Engineer: The target is a polymer-forming cytoskeletal protein from Oscillospiraceae: MEQEAFINWERRSIIGARARLRGNIACPALEVYGEVAGEISAEGTVLLHPGARVTGSLRAGQVVLRPGAVLTKAQGGSL

The starting antibody Fv, numbered sequentially along its heavy (H:) and light (L:) chains, is: VH: QVQLVQSGAEVKKPGASVKVSCKGSGYNFTLYILHWVRQAPGQRLEWIGEILPLLNDPKYNQKFKGRVTLTVDISASTAYMELSSLRSEDTAVYYCAREQGVSPSEDDRPIWGQGTLVTVSS VL: DVVMTQSPLSLPVTPGEPASISCRSSQSLLSISGYNLLNWYLQKPGQSPQLLIYGASNRLSGVPDRFSGSGSGTDFTLKISRVEAEDVGVYYCMQYYDDPYTFGQGTKVEIK

Here is the predicted structure of the unmutated complex.
């Protein structure tokens, strides 16, 4: 799994608390409870819930980080 | 300054509904989670639910799902909690609270409303 | 639901002496990110609750350094190194690991 996959979701999406996802994600909006490694690009809101982890970069119209969410390597993100 | 101001105390009969308002000021209302929490006399705090105004997609404590509705009016920077089919055990102080933000700035600190006493009595 | 259990439920203290409050959860509150999803609140008489400690050990800005939180997983402690008169009230722990969020019973700290 060293090659990044491109994921394009057409609607607001939720990554569940037990999910571990690797790749580049494009979607209108995203809520993360679990773990994402890669690049996230959203037109609207990305909401990181308590205990979530995003490793990589994040670009969104809005980024909401709740307490206990971790975002690392925010290079080129809007944070 | 960041402020949450709630509507005044209410006295209701069993079977009625109550709608408590929570007006936010001094911050971007759409970007912070608002929680609703209640406290019956002499009891512990009880989480009712949360809503992010930007998404307008509330999450409820399952104990209250079916009786509680959380809504927002973004143009008025106001959140509402409506509780239906009231019973005497719903007598409590109801709080709205803005969740802590990620930034260390003073504007990101958690803020609680003053509380709204709802009394349910015959 | 995650059950939060505090002890003691009543804690009379002499001003200037330390206080210690225990909070135990029925399941681990340690997230995938290594963060303990546990907060401590103080509710002073006649007031709304206020956050003191978030993530088990992080003191909120403006909270005096006599307050400290520790613990991980299922066992958590709030300590007040020297209790002052304005510290009286009911202290609650709260978990936000799992839905619904739940509070402990509260610990009433009062001057004896």
């Amino acid at each position: 799994m060293e090659q990044e996959a491109f994921i394009n979701w057409e609607r607001r999406s939720i990554i569940g608390a037990r999910a571990r996802l690797r790749g580049n994600i494009a979607c209108p909006a995203l809520e993360v409870y679990g773990e994402v490694a890669g690049e996230i690009s959203a037109e609207g809101t990305v909401l990181l819930h308590p205990g979530a982890r995003v490793t990589g970069s994040l670009r969104a119209g809005q980024v909401v980080l709740r307490p206990g969410a971790v975002l690392t390597k925010a290079q080129g993100g809007s944070l | 300054q960041v402020q949450l101001v709630q509507s005044g105390a209410e006295v209701k009969k069993p079977g009625a509904s109550v709608k408590v308002s929570c007006k936010g000021s001094g911050y971007n209302f759409t970007l912070y989670i608002l929680h609703w929490v209640r406290q019956a006399p002499g009891q512990r705090l009880e989480w009712i639910g949360e809503i992010l105004p930007l998404l307008n997609d509330p999450k409820y404590n399952q104990k209250f799902k079916g009786r509680v509705t959380l809504t927002v009016d973004i143009s008025a920077s106001t959140a509402y909690m409506e509780l239906s089919s009231l019973r005497s055990e719903d007598t409590a102080v109801y709080y709205c609270a803005r969740e802590q933000g990620v930034s260390p700035s003073e504007d990101d600190r958690p803020i609680w409303g003053q509380g709204t006493l709802v009394t349910v009595s015959s | 639901d995650v059950v939060m259990t505090q002890s003691p439920l009543s804690l009379p203290v002499t001003p200037g002496e330390p206080a210690s409050i225990s909070c135990r959860s029925s399941q681990s509150l340690l997230s995938i990110s290594g963060y303990n999803l546990l907060n401590w609140y103080l509710q002073k008489p006649g007031q709304s609750p206020q956050l003191l400690i978030y993530g088990a050990s992080n003191r909120l800005s403006g909270v005096p350094d006599r307050f400290s939180g520790s613990g991980s997983g299922t066992d958590f402690t709030l300590k007040i190194s020297r209790v002052e008169a304005e510290d009286v009230g009911v202290y609650y722990c709260m978990q936000y690991y799992d839905d619904p969020y739940t509070f402990g019973q509260g610990t009433k700290v009062e001057i004896k």

Analyst: All structures and binding effects discussed here are computed predictions, not measurements.

Engineer: L:Tyr101 hydrogen-bonds to target Arg66. Is the L:Y101E variant predicted to bind more strongly?

Analyst: No, it appears to bind more weakly, so tyrosine stays. Glutamate could in principle pair with arginine, but it cannot be placed reliably, leaving the cause unclear.

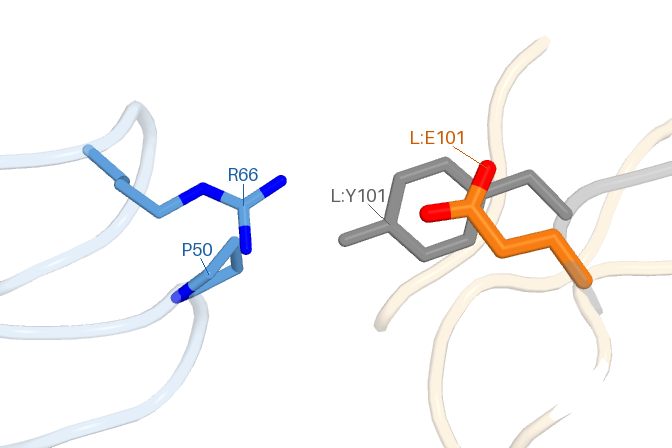
L:Y101E beside target Pro50 and Arg66, with the old side chain gray, the new one orange and target residues blue. Dashes in these pictures mark polar contacts in a single prediction; the text counts only contacts that most of the models share.

Engineer: L:Ser31 rests against target Gly51. What's the likely effect of L:S31A?

Analyst: Likely a large gain in binding, and this becomes the working design. Alanine keeps that contact, while L:Ser33 now meets target Gly51 with a backbone-to-backbone hydrogen bond and L:Tyr35 reaches target Val70. Removing the hydroxyl probably lets the whole CDR-L1 loop settle closer.

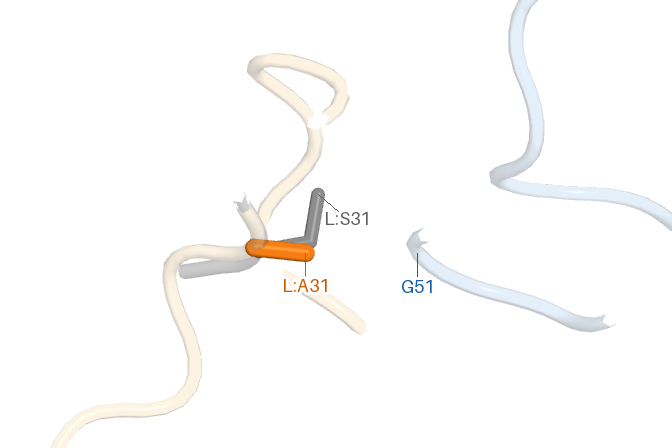
L:S31A beside target Gly51.

Engineer: True or false: L:Y101I, replacing the tyrosine that hydrogen-bonds to target Arg66, would cost some binding.

Analyst: True, a large loss is predicted. Isoleucine's position is uncertain, but its side chain offers neither a hydrogen bond nor an aromatic face, and either could matter beside arginine.

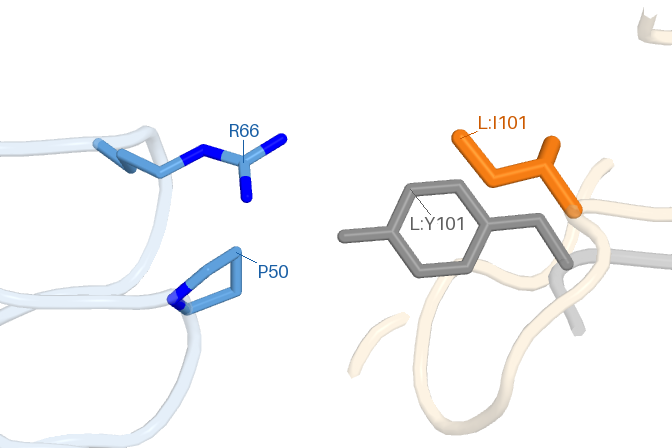
L:Y101I with target Pro50 and Arg66.

Engineer: L:Y101D swaps that same partner of target Arg66 for aspartate. Predict its effect on complex formation.

Analyst: Complex formation is predicted to be strongly disfavoured. Aspartate makes no lasting target contact and is probably too short. L:Ile32 loses its backbone hydrogen bond to target Arg53. L:Ser33 gains contact with that arginine, but trades its backbone-to-backbone bond with target Gly51 for another hydrogen bond there. Negative charge seems a poor replacement for this tyrosine.

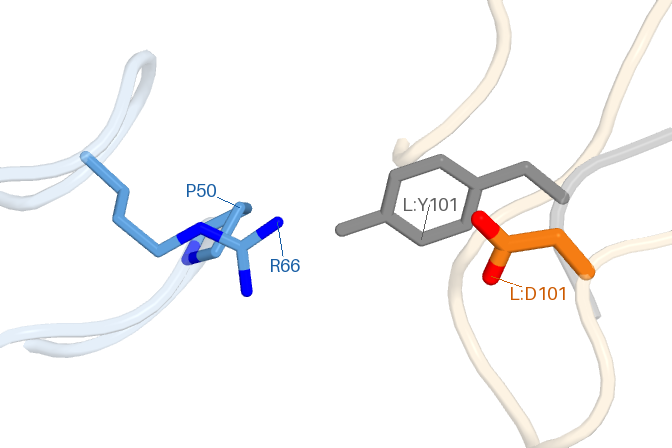
L:Y101D with target Pro50 and Arg66.

Engineer: H:Glu99 forms a salt bridge with target Arg66 and touches target Pro67. Claim: H:E99Q binds better than the working design. Agree or disagree?

Analyst: Disagree; it is predicted to bind far worse. Glutamine has no dependable modelled position. Since it is similar in size but neutral, the missing charge is the likely cause.

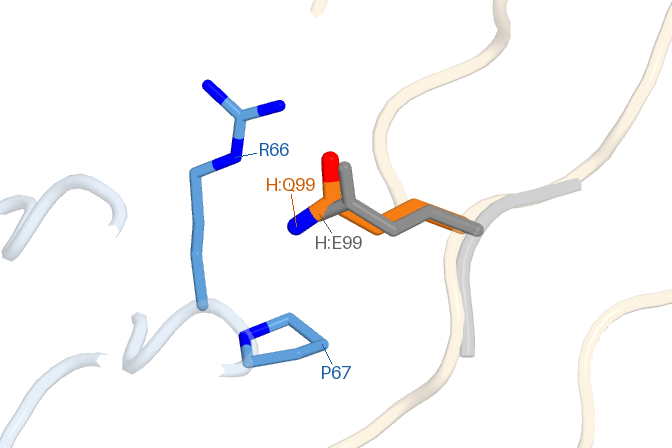
H:E99Q laid onto the earlier design's pose, with target Arg66 and Pro67.

Engineer: H:Ile33 lies against target Arg66. Is the H:I33V variant predicted to bind more strongly?

Analyst: Yes, it appears to, and it joins L:S31A in the working design. Valine still touches that arginine, while H:Leu52 loses a contact with target Val64. The contacts don't explain the gain, though a smaller side chain may give the arginine more room.

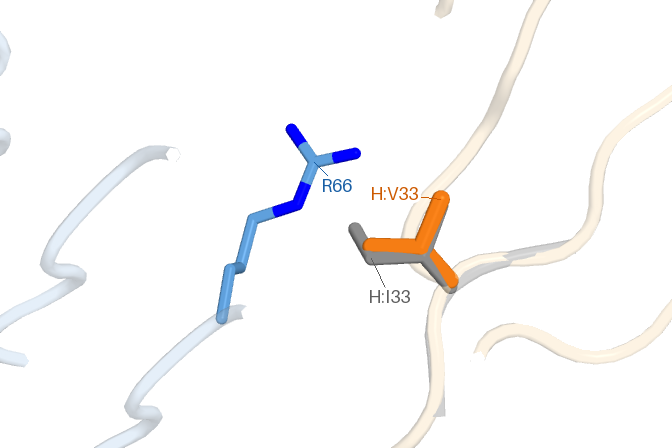
H:I33V beside target Arg66.

Engineer: H:Asp57 makes a salt bridge with target Arg12 but sits near the like-charged target Glu31. What's the likely effect of H:D57L?

Analyst: Likely no real change in binding, so aspartate stays. Leucine only grazes target Arg12, Glu31 and Leu47, and H:Lys59 now lies near the similarly positive target Arg66. Losing an attraction and a repulsion together may roughly cancel out.

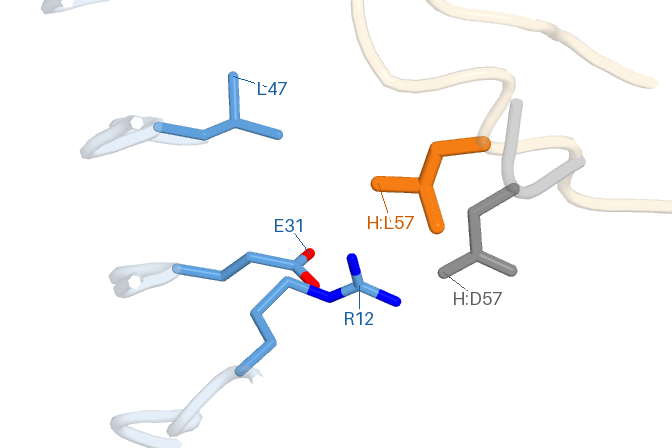
H:D57L with target Arg12, Glu31 and Leu47.

Engineer: L:Ser33 hydrogen-bonds to the target backbone at Gly51 and Gly68, and nestles against target Gly51, Ala69 and Val70. True or false: L:S33W would cost some binding.

Analyst: True, predicted binding falls sharply. Tryptophan hydrogen-bonds to the target backbone at Gly51 and Ala52 and touches target Arg53, Gly68, Ala69 and Val70, while L:Tyr101 regains a lapsed bond to target Arg66. However, serine's bonding pattern is gone, L:Ile32 leaves target Glu35, and L:Tyr35 leaves target Val70. The bulky ring probably disturbs the loop's fit despite its own contacts.

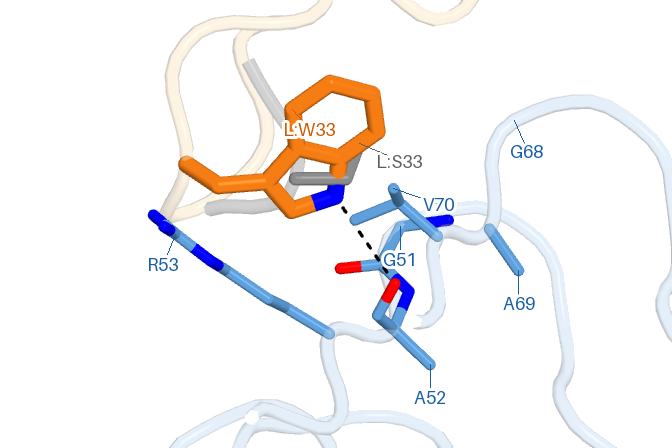
L:S33W with target Gly51, Ala52, Arg53, Gly68, Ala69 and Val70.

Engineer: L:S33E replaces the same serine bridging target Gly51 and Gly68. Predict its effect on complex formation.

Analyst: Complex formation is predicted to be much less favourable. Glutamate's placement is unresolved. Like tryptophan, it may be too large for a spot so close to the target backbone, and burying its charge could add a penalty.

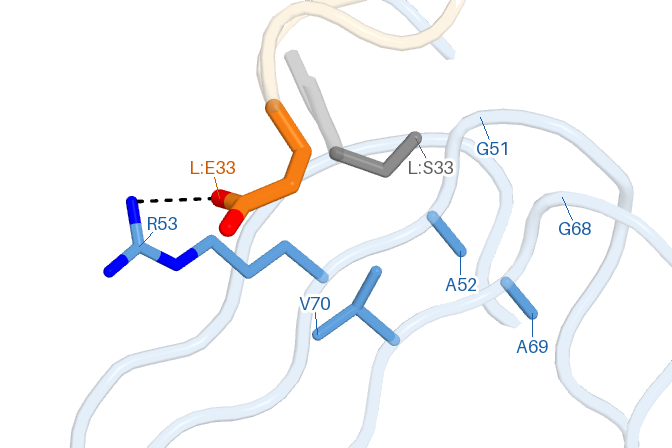
L:S33E with target Gly51, Ala52, Arg53, Gly68, Ala69 and Val70.

Engineer: H:Val102 contacts target Leu65 and Pro67. Claim: H:V102M binds better than the working design. Agree or disagree?

Analyst: Disagree; predicted binding is about equal, and valine stays. Methionine keeps those contacts and adds target Arg66. The cost of ordering a flexible side chain may offset the extra contact.

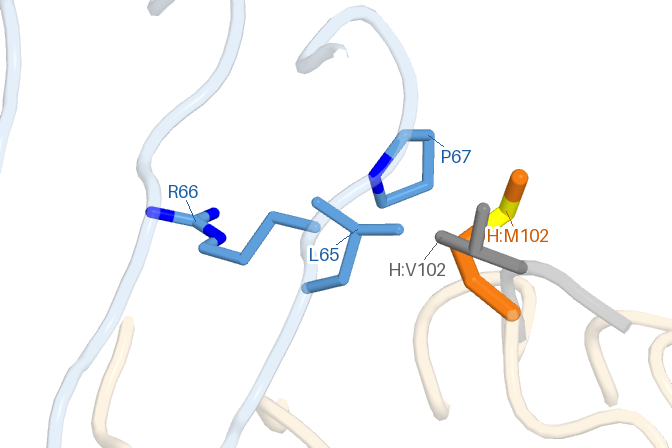
H:V102M with target Leu65, Arg66 and Pro67.

Engineer: H:V102F puts a ring where that valine meets target Leu65 and Pro67. Is this variant predicted to bind more strongly?

Analyst: No, it appears comparable and is not kept. Phenylalanine touches target Leu65, Arg66 and Pro67, but H:Gln100 loses contact with that proline. The position seems to accept larger hydrophobic residues without rewarding them.

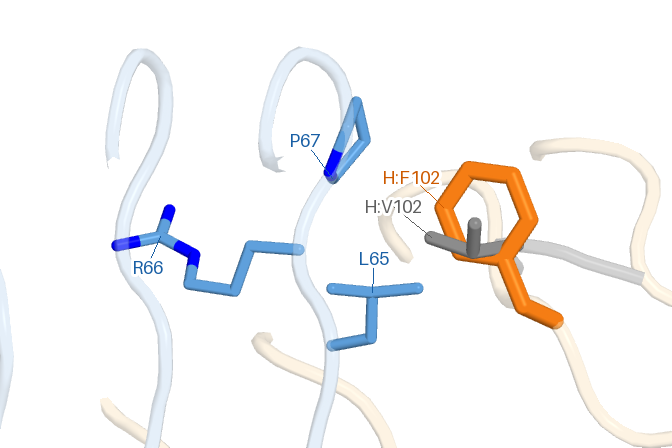
H:V102F with target Leu65, Arg66 and Pro67.

Engineer: What's the likely effect of H:E99Y, replacing the glutamate that pairs with target Arg66 and touches target Pro67?

Analyst: Likely a large loss in binding. Tyrosine cannot be positioned with confidence, but like glutamine it removes the negative charge, which again points to the salt bridge.

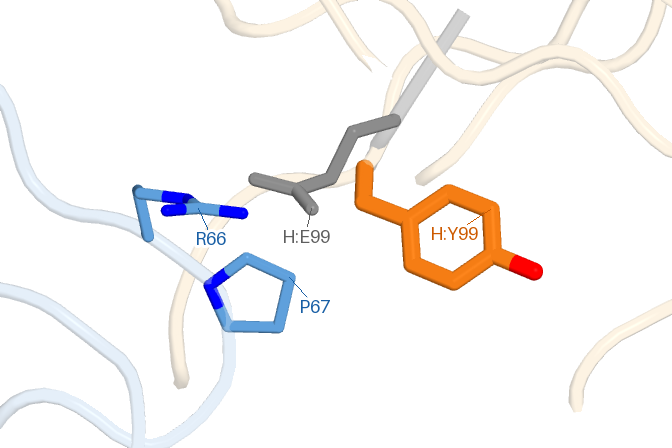
H:E99Y with target Arg66 and Pro67.

Engineer: L:Tyr96 sits against target Pro50. True or false: L:Y96M would cost some binding.

Analyst: True, and the expected loss is large. Methionine only brushes target Pro50 and Arg66. H:Gln100 and H:Val102 both lose target Pro67, while L:Tyr35 switches to it from target Val70. Aromatic rings stack well on proline, and this one may help seat both chains.

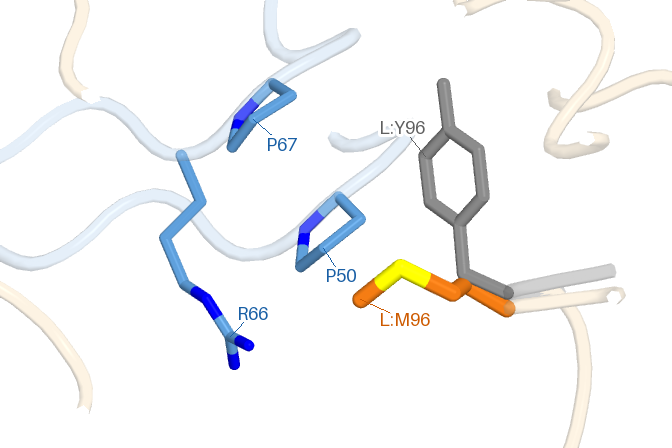
L:Y96M with target Pro50, Arg66 and Pro67.

Engineer: H:His35 makes only glancing contact with target Arg66. Predict the effect of H:H35D on complex formation.

Analyst: It is predicted to be strongly disfavoured. Aspartate finds no stable target partner, and H:Gln100 and H:Val102 lose target Pro67, although L:Tyr96 picks it up. Histidine may support the neighbouring loops, or another acid may repel the binder's glutamates around target Arg66.

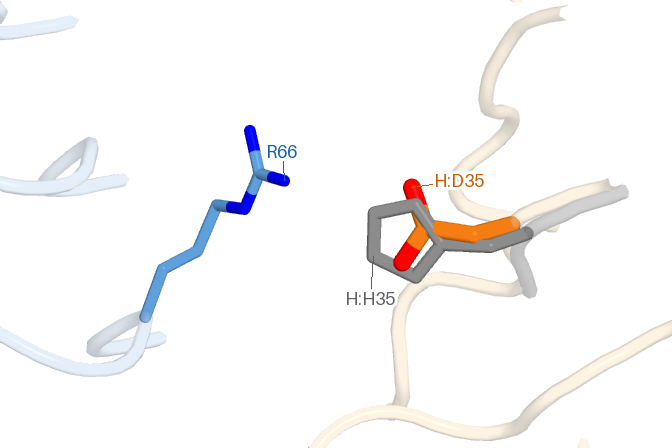
H:H35D near target Arg66.

Engineer: H:D57I removes the aspartate paired with target Arg12 and close to target Glu31. Claim: it binds better than the working design. Agree or disagree?

Analyst: Disagree; modelled binding is about equal, so the substitution is not kept. Isoleucine scarcely reaches target Arg12, and H:Val102 loses target Pro67. As with leucine, the result suggests that aspartate's charge brings little net benefit.

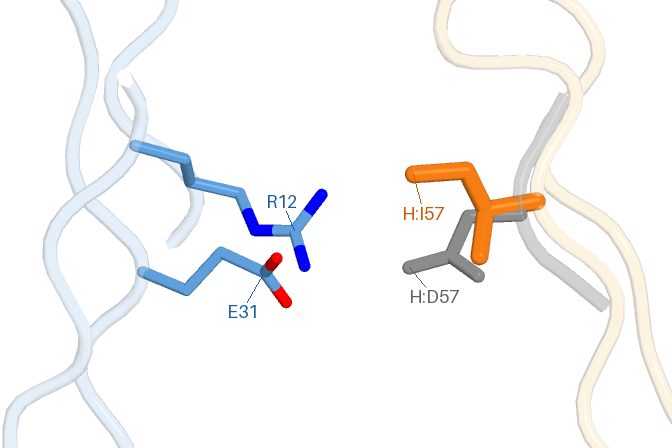
H:D57I with target Arg12 and Glu31.

Engineer: H:Leu55 leans on target Thr45. Is the H:L55N variant predicted to bind more strongly?

Analyst: No, it appears to bind more weakly. Asparagine gives up that contact and only skims target Arg12, Glu31 and Leu47. Leucine probably covers the threonine's nonpolar surface better than a polar amide can.

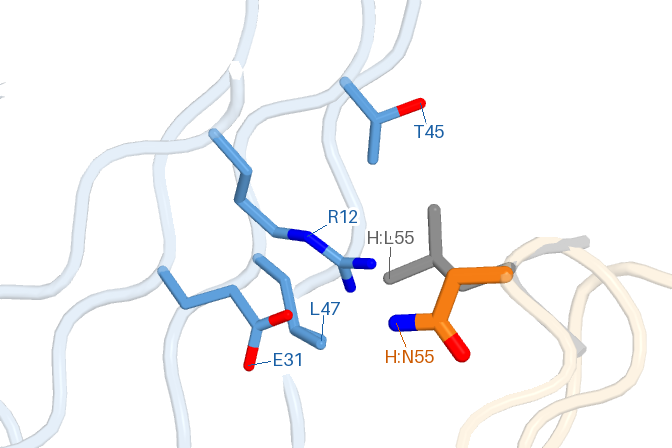
H:L55N with target Arg12, Glu31, Thr45 and Leu47.

Engineer: Which design ranks best overall?

Analyst: The one carrying L:S31A/H:I33V. It is predicted to bind far better than the start, with moderate confidence in its modelled interface. Its sequence is: VH: QVQLVQSGAEVKKPGASVKVSCKGSGYNFTLYVLHWVRQAPGQRLEWIGEILPLLNDPKYNQKFKGRVTLTVDISASTAYMELSSLRSEDTAVYYCAREQGVSPSEDDRPIWGQGTLVTVSS VL: DVVMTQSPLSLPVTPGEPASISCRSSQSLLAISGYNLLNWYLQKPGQSPQLLIYGASNRLSGVPDRFSGSGSGTDFTLKISRVEAEDVGVYYCMQYYDDPYTFGQGTKVEIK

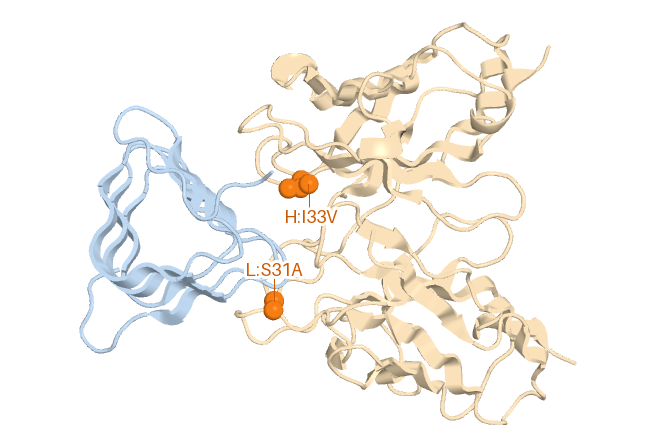
The final complex, with the target pale blue, the binder pale orange and the side chains changed by L:S31A/H:I33V as orange spheres.

Engineer: What does this target want from a binder?

Analyst: The predictions favour a close fit to the target loops at Pro50 to Ala52 and Arg66 to Ala69. Target Arg66 wants an acid at H:99, and also pairs with H:Glu50, which no variant tests. Around it, the preference is for valine at H:33, histidine at H:35 and tyrosine at L:101, even though that tyrosine's hydrogen bond comes and goes. Target Pro50 suits the aromatic L:Tyr96, while target Gly51 and Gly68 suit small residues: alanine at L:31 and a hydrogen-bonding serine at L:33. On the strands, target Thr45 prefers nonpolar leucine to asparagine at H:55.

H:57 and H:102 tolerate the hydrophobic substitutions tried, with no predicted gain. The predictions argue against enlarging L:Ser33, neutralising H:Glu99, removing the rings at L:96 and L:101, or adding acids at H:35 or L:101 simply because an arginine is nearby.